# Fitting a minibinder to the helices of NifW

A phenylalanine sits on one of the helices of NifW, the nitrogenase-stabilizing/protective protein from Hydrogenobacter, with leucines and lysines for neighbours. That patch is the target of an 83-residue minibinder. Every structure and outcome here is a computational prediction, and none comes from an assay.

Target sequence: MGILEELQRLKDAEDFFDYFGIDYDERVVKPYRLHILKKFSLYVKEIFESQKELDDEKLRIMLKEGLKKAYETFLTSNPIKERVFKVHKDTMPLRDDGKKV

Starting binder: LLRKIRRLLRAAESGEEPPFDVGDRVLRALDEMEEEEFSPEEERRMRRIMARVLRILMNRARAEGDEYLYFFSRLIYLTVINQ

Modelled complex:
């Protein structure tokens, strides 16, 4: 039974995570699921273009890694949080330098 | 952007362009649609055309037995039709 045939039954991002047995945070997946699927599609294209003939075992591994990478894009690089931290200036920082906080 | 999406439909219908490239251009059009502000009616129209593009690619993939193209096209289709 081919992995792509099995994947054709899946409808939502969560289904793909469950299929591959990937742990995920629903608070990330629910609001970003379309973005995750879009990013996953880009990795799928790269996988299919770089690998001309894959058996199902290798294909499963690479697709699982692609979905993990797509998901991790929205976990580990949240530039808004990083920019807010930098932009809001940790003025308070040390702050001992002039303020009693 | 609507003009670009209509060109993608013609490309899918003609079958002269590589279908993976057509699918990739739909992904780019989705990014452009998110970056610009369109009315809900304009977004629905663009999504309907993109959905038709992907259905053409899926039908072609099934007819040719190309399961890689089918999966790729279907994944984009799910992104286009879901909100």
């Amino acid at each position: 039974m081919g992995i792509l045939e099995e994947l054709q039954r899946l409808k939502d991002a969560e289904d793909f995570f469950d299929y591959f047995g990937i742990d995920y945070d629903e608070r990330v997946v629910k609001p970003y699921r379309l973005h995750i699927l879009k990013k996953f599609s880009l990795y799928v294209k790269e996988i299919f273009e770089s690998q001309k003939e894959l058996d199902d075992e290798k294909l499963r591994i690479m697709l699982k890694e692609g979905l993990k990478k797509a998901y991790e894009t929205f976990l580990t690089s949240n530039p808004i949080k990083e920019r807010v931290f930098k932009v809001h200036k940790d003025t308070m920082p040390l702050r001992d330098d002039g303020k009693k906080v | 952007l609507l003009r670009k999406i209509r060109r993608l439909l013609r490309a899918a219908e003609s079958g002269e362009e590589p279908p993976f490239d057509v699918g990739d251009r739909v992904l780019r059009a989705l990014d452009e649609m998110e970056e610009e502000e369109f009315s809900p009616e304009e977004e629905r129209r663009m999504r309907r055309i993109m959905a038709r593009v992907l259905r053409i690619l899926m039908n072609r993939a099934r007819a040719e037995g190309d399961e890689y193209l089918y999966f790729f096209s279907r994944l984009i289709y799910l992104t286009v039709i879901n909100q």

At the start, the binder's helix 4 lies against target residues including L4, F16, V44 and F48, while its helix 2 runs past the target's K38, L42 and K45. Each trial makes one or two swaps in the parent, the best design so far, and is compared with it.

## The face of helix 4

How should F72E rank against the parent in binding NifW?

Prediction: Below it. The binder's F72 rests on the target's K45 and F48, whereas glutamate reaches only K45. Helix 2 also loses contacts, including that of binder F20 with target F48. A charge probably sits poorly beside this aromatic ring.

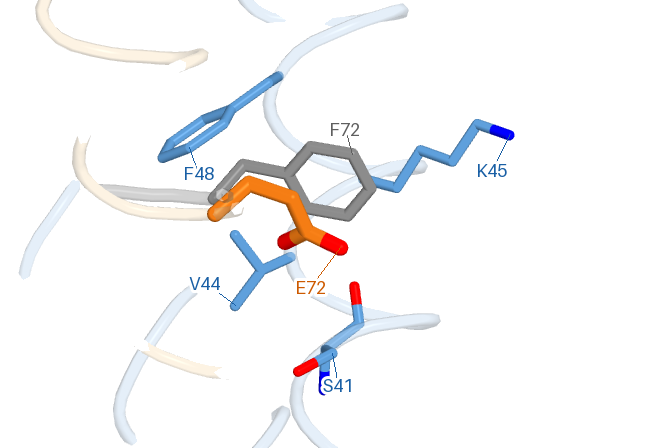
F72E beside target S41, V44, K45 and F48, with the old side chain gray, the new one orange and target residues blue. Each close-up shows one of several predicted models, with close polar atoms joined by dashes; the text follows the consensus of the predictions, so the two can differ.

Consider F72L. Does it raise, lower or preserve binding?

Prediction: Roughly preserves it. Leucine keeps the contacts with target K45 and F48 and adds S41 and V44. A nonpolar side chain seems sufficient here, aromatic or not. With no clear gain, the parent keeps F72.

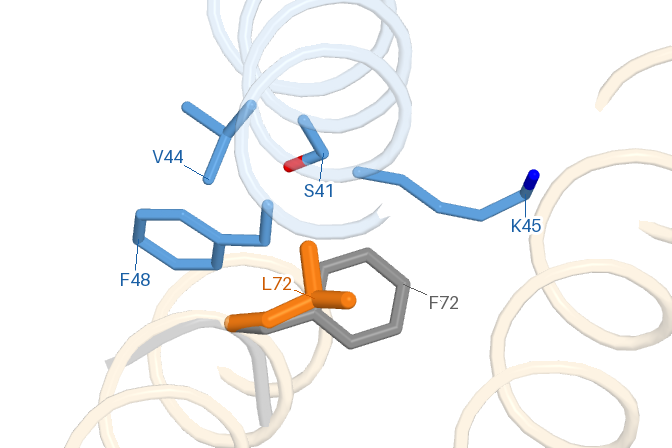
F72L with target S41, V44, K45 and F48.

R74Y: keep or toss?

Prediction: Keep, as binding improves. Like the arginine, tyrosine hydrogen-bonds to the backbone of target Q8 and L10 and leans on Q8, so the contacts don't explain the gain. Y74 joins the parent.

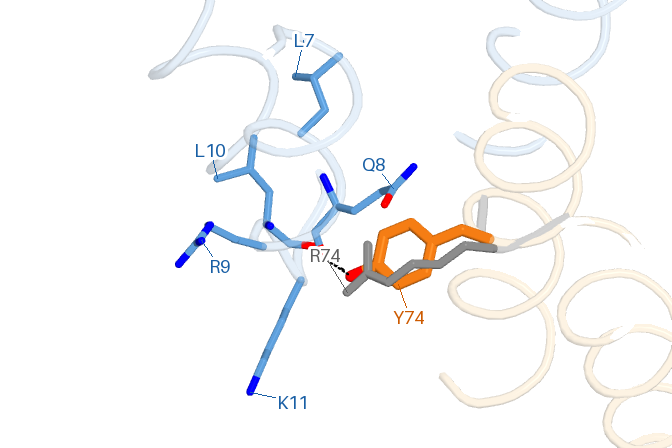
R74Y with the target stretch from L7 to K11.

Compared with the parent, does Y70W with L78R improve binding?

Prediction: No, it declines. Tryptophan lies against target Q8 as the tyrosine did. Arginine trades the leucine's packing on target K11 and F16 for hydrogen bonds to the L10 and K11 backbone, and binder F71 loses F16 too. Uncovering F16 may be the cost, though neither swap is tested alone.

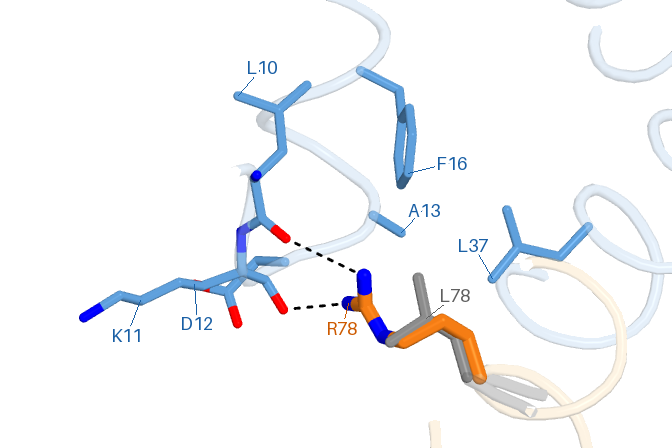
L78R with target L10, K11, D12, A13, F16 and L37.

Would the binder do better or worse with F72E, now that it carries Y74?

Prediction: Worse. This time glutamate touches both K45 and F48 on the target, where the parent's F72 touches only K45. Yet binder F20 again loses F48, and binder L27 loses target S41. An extra contact apparently does not make up for a charge in this spot.

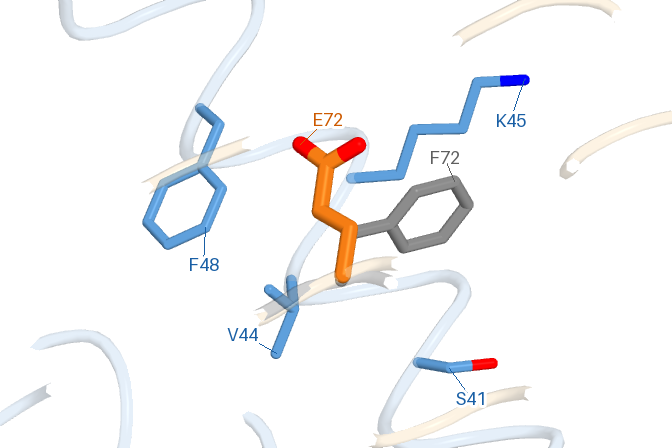
F72E in the Y74 parent, with target S41, V44, K45 and F48.

Where should F71A with F72V rank against the parent?

Prediction: Far below it. The binder's F71 nestles among the target's L4, L7, F16, V44, F48 and L63, while alanine only grazes L4 and F48. Valine at 72 still meets target K45 and adds V44 and F48. The emptied hydrophobic pocket is the likelier cause, although the swaps come together.

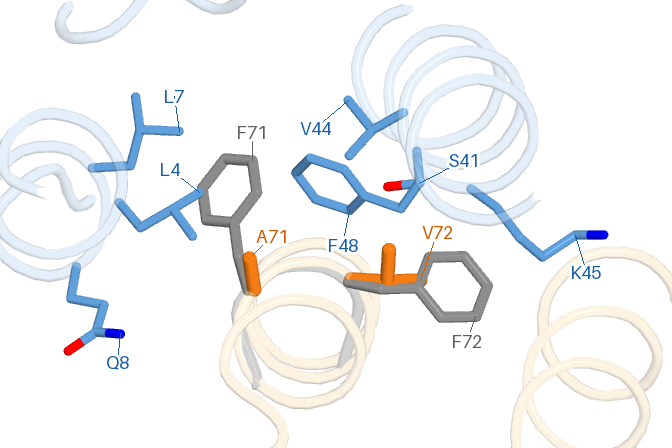
F71A and F72V with target L4, L7, Q8, S41, V44, K45 and F48.

Consider D31E with F71P. Does the pair raise, lower or preserve binding?

Prediction: Lowers it sharply. Proline just brushes target L7, leaving the pocket vacant, and it tends to disrupt helices. On helix 2, E31 fails to hold the salt bridge that D31 makes with target K38, and binder L30 and T79 also lose that lysine. Either swap could contribute.

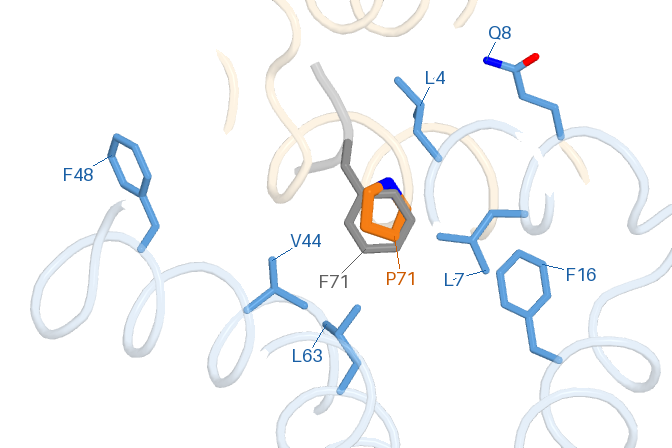
F71P with target L4, L7, Q8, F16, V44, F48 and L63.

## The rim of the interface

Y68R with T79I: keep or toss?

Prediction: Keep, since binding improves. Arginine gives up the tyrosine's contact with target L4, stays on F48 and hydrogen-bonds to the backbone of Q51 and K52. Isoleucine keeps the threonine's contact with target K38 and adds L37. A long hydrogen-bond donor suits a loop backbone, and a nonpolar side chain suits a leucine, so either may help. Both carry forward.

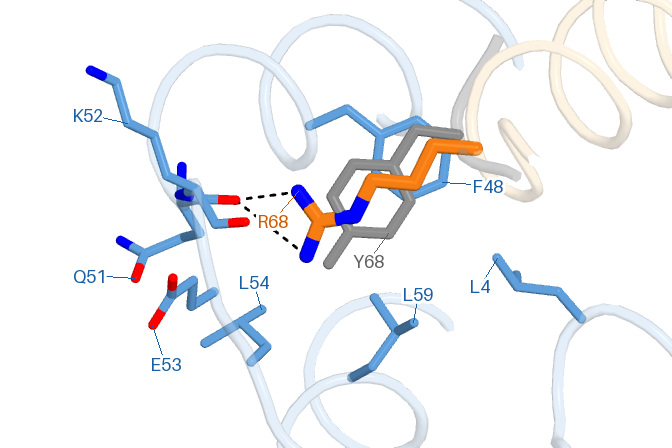
Y68R with target L4, F48, Q51, K52, E53, L54 and L59.

Does D24E with Y70R bind better than the parent?

Prediction: Yes, binding improves. The binder's D24 merely touches target K45, but the longer glutamate forms a salt bridge with it and reaches L42. Binder D21 now pairs with K45 as well, though it sits near the target's like-charged E49. R70 adds a hydrogen bond to target Q8 while still packing against it. The credit cannot be divided, and both swaps enter the parent.

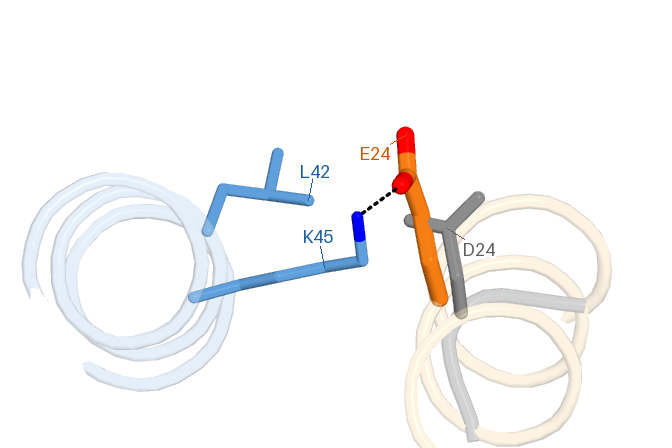
D24E with target L42 and K45.

Would binding be better or worse after R68L and L78W?

Prediction: Much worse. Leucine at 68 still touches target F48, but its side chain cannot make the arginine's backbone hydrogen bonds. Tryptophan at 78 leaves target K11 and F16 for D12, L34 and L37. Binder R70 loses target Q8 and F71 loses F16, so the damage may have several sources.

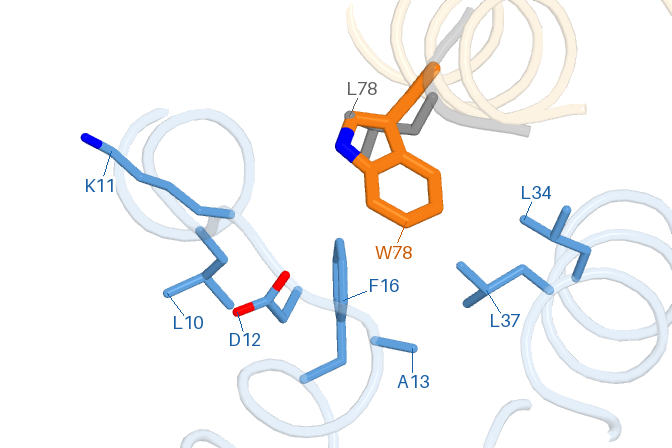
L78W with target L10, K11, D12, A13, F16, L34 and L37.

## Around the target's K38 and S41

How should L75F rank against the parent?

Prediction: Far below it. The binder's L75 fits against target F16, F40, S41 and V44. Phenylalanine exchanges V44 for L37, and the neighbouring binder L78 comes away from target K11 and F16. The ring is probably too bulky for a space that leucine already fills.

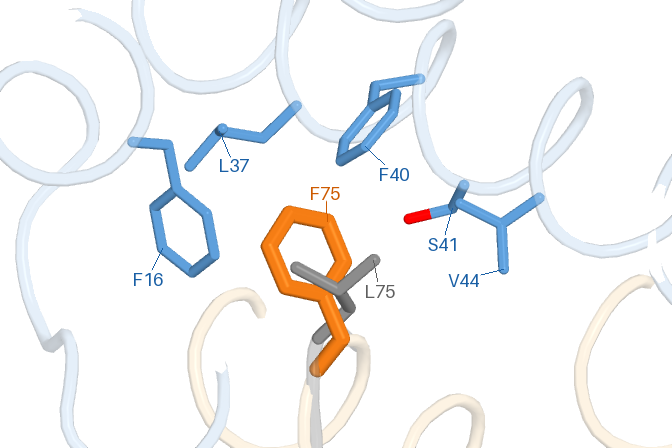
L75F with target F16, L37, F40, S41 and V44.

Consider E34K. Does it raise, lower or preserve binding?

Prediction: Preserves it, more or less. The binder's E34 hydrogen-bonds to target H35 and forms a salt bridge with K38, while lysine finds no lasting partner. Those bonds seem to be worth little, perhaps because binder D31 also pairs with K38. The parent keeps E34.

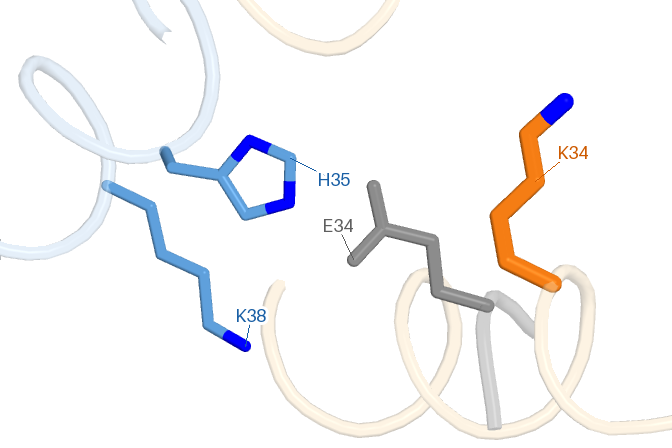
E34K with target H35 and K38.

L27D with D31E: keep or toss?

Prediction: Toss, as binding worsens greatly. The binder's L27 spans target K38, S41 and L42. Aspartate gains a salt bridge to K38 and a hydrogen bond to S41 but abandons L42, while E31 keeps the K38 bridge. Binder E24 also loses L42, and D21 loses target K45. The new polar bonds apparently fail to repay these losses, though neither swap is isolated.

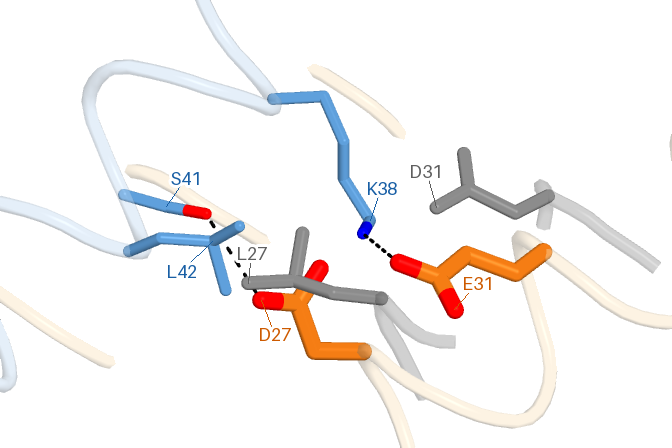
L27D and D31E with target K38, S41 and L42.

Compared with the parent, does L27W improve binding?

Prediction: No, it declines steeply. Tryptophan touches target L42 and hydrogen-bonds to S41, but no longer packs on K38. Further along helix 2, F20 loses target F48 and D21 loses K45. The large ring may keep the helix from seating properly.

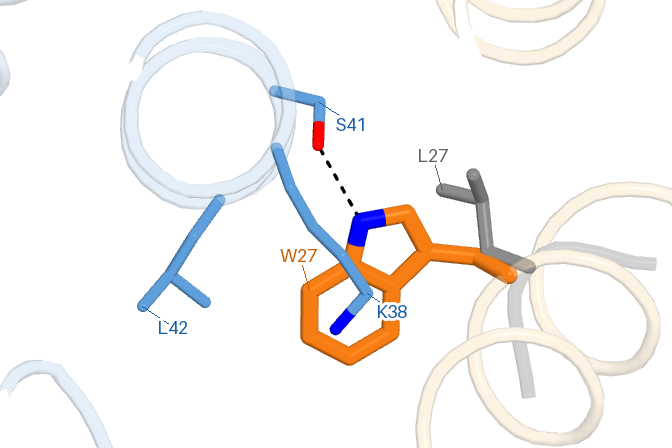
L27W with target K38, S41 and L42.

## Helices 3 and 2

Would the binder do better or worse with R47L?

Prediction: Better. Position 47 lies on the binder's helix 3, and neither side chain makes a steady contact with NifW, so contacts offer no explanation. An effect on the binder's own fold is possible. L47 joins the parent.

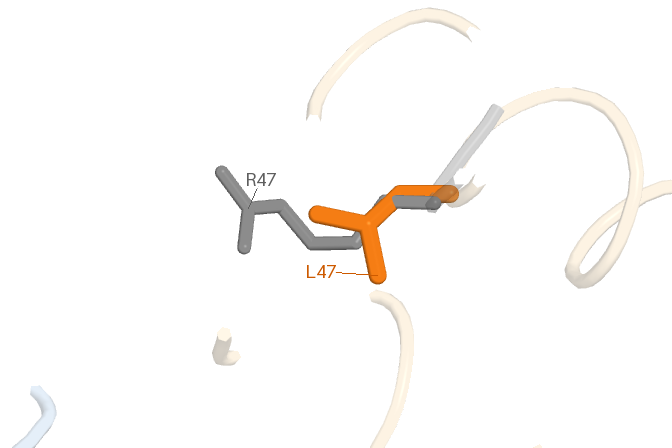
R47L, with no target residue near enough to draw.

Where should L27K rank against the parent?

Prediction: Below it. Lysine hydrogen-bonds to target S41 but gives up the leucine's packing on K38, S41 and L42. Binder D21 loses its bridge to target K45, and E24 loses L42. All three replacements at 27 gain that S41 bond and still fare worse, suggesting that leucine's compact, nonpolar fit matters more.

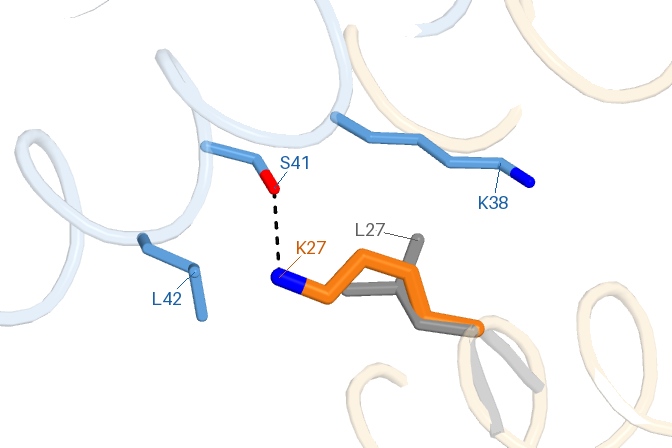
L27K with target K38, S41 and L42, the old binder laid onto the new pose.

## What NifW wants from a binder

The best design carries D24E, R47L, Y68R, Y70R, R74Y and T79I. It is predicted to bind far better than the starting binder, with a confidently modelled interface.

Final binder: LLRKIRRLLRAAESGEEPPFDVGERVLRALDEMEEEEFSPEEERRMLRIMARVLRILMNRARAEGDERLRFFSYLIYLIVINQ

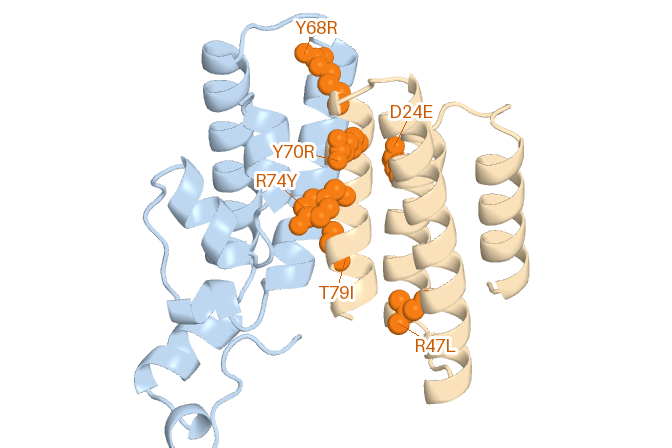
The final complex, with the target pale blue, the binder pale orange and side chains that differ from the start as orange spheres.

The predictions favor a closely fitted hydrophobic core. That means the binder's F71 in the pocket between target L4, L7, F16, V44 and F48, with leucines at 75 and 78 against target F16 and another at 27 across target K38, S41 and L42. Binder position 72 accepts phenylalanine or leucine.

Around that core, they favor tyrosine at binder position 74, along with two pairs whose members are never tested apart. One is R68 reaching the target's Q51 and K52 backbone, with I79 on target L37. The other is E24 bridging to target K45, with R70 bonding to target Q8. Leucine is preferred at binder position 47 for reasons the interface does not show, while the binder's E34 appears dispensable.

The swaps to avoid, by these predictions, are charges at binder positions 27 and 72 and larger rings at 27 and 75. Shrinking F71 or replacing L78 also looks risky, though both are seen only in paired swaps. In the core, a new hydrogen bond or salt bridge seems a poor trade for lost packing.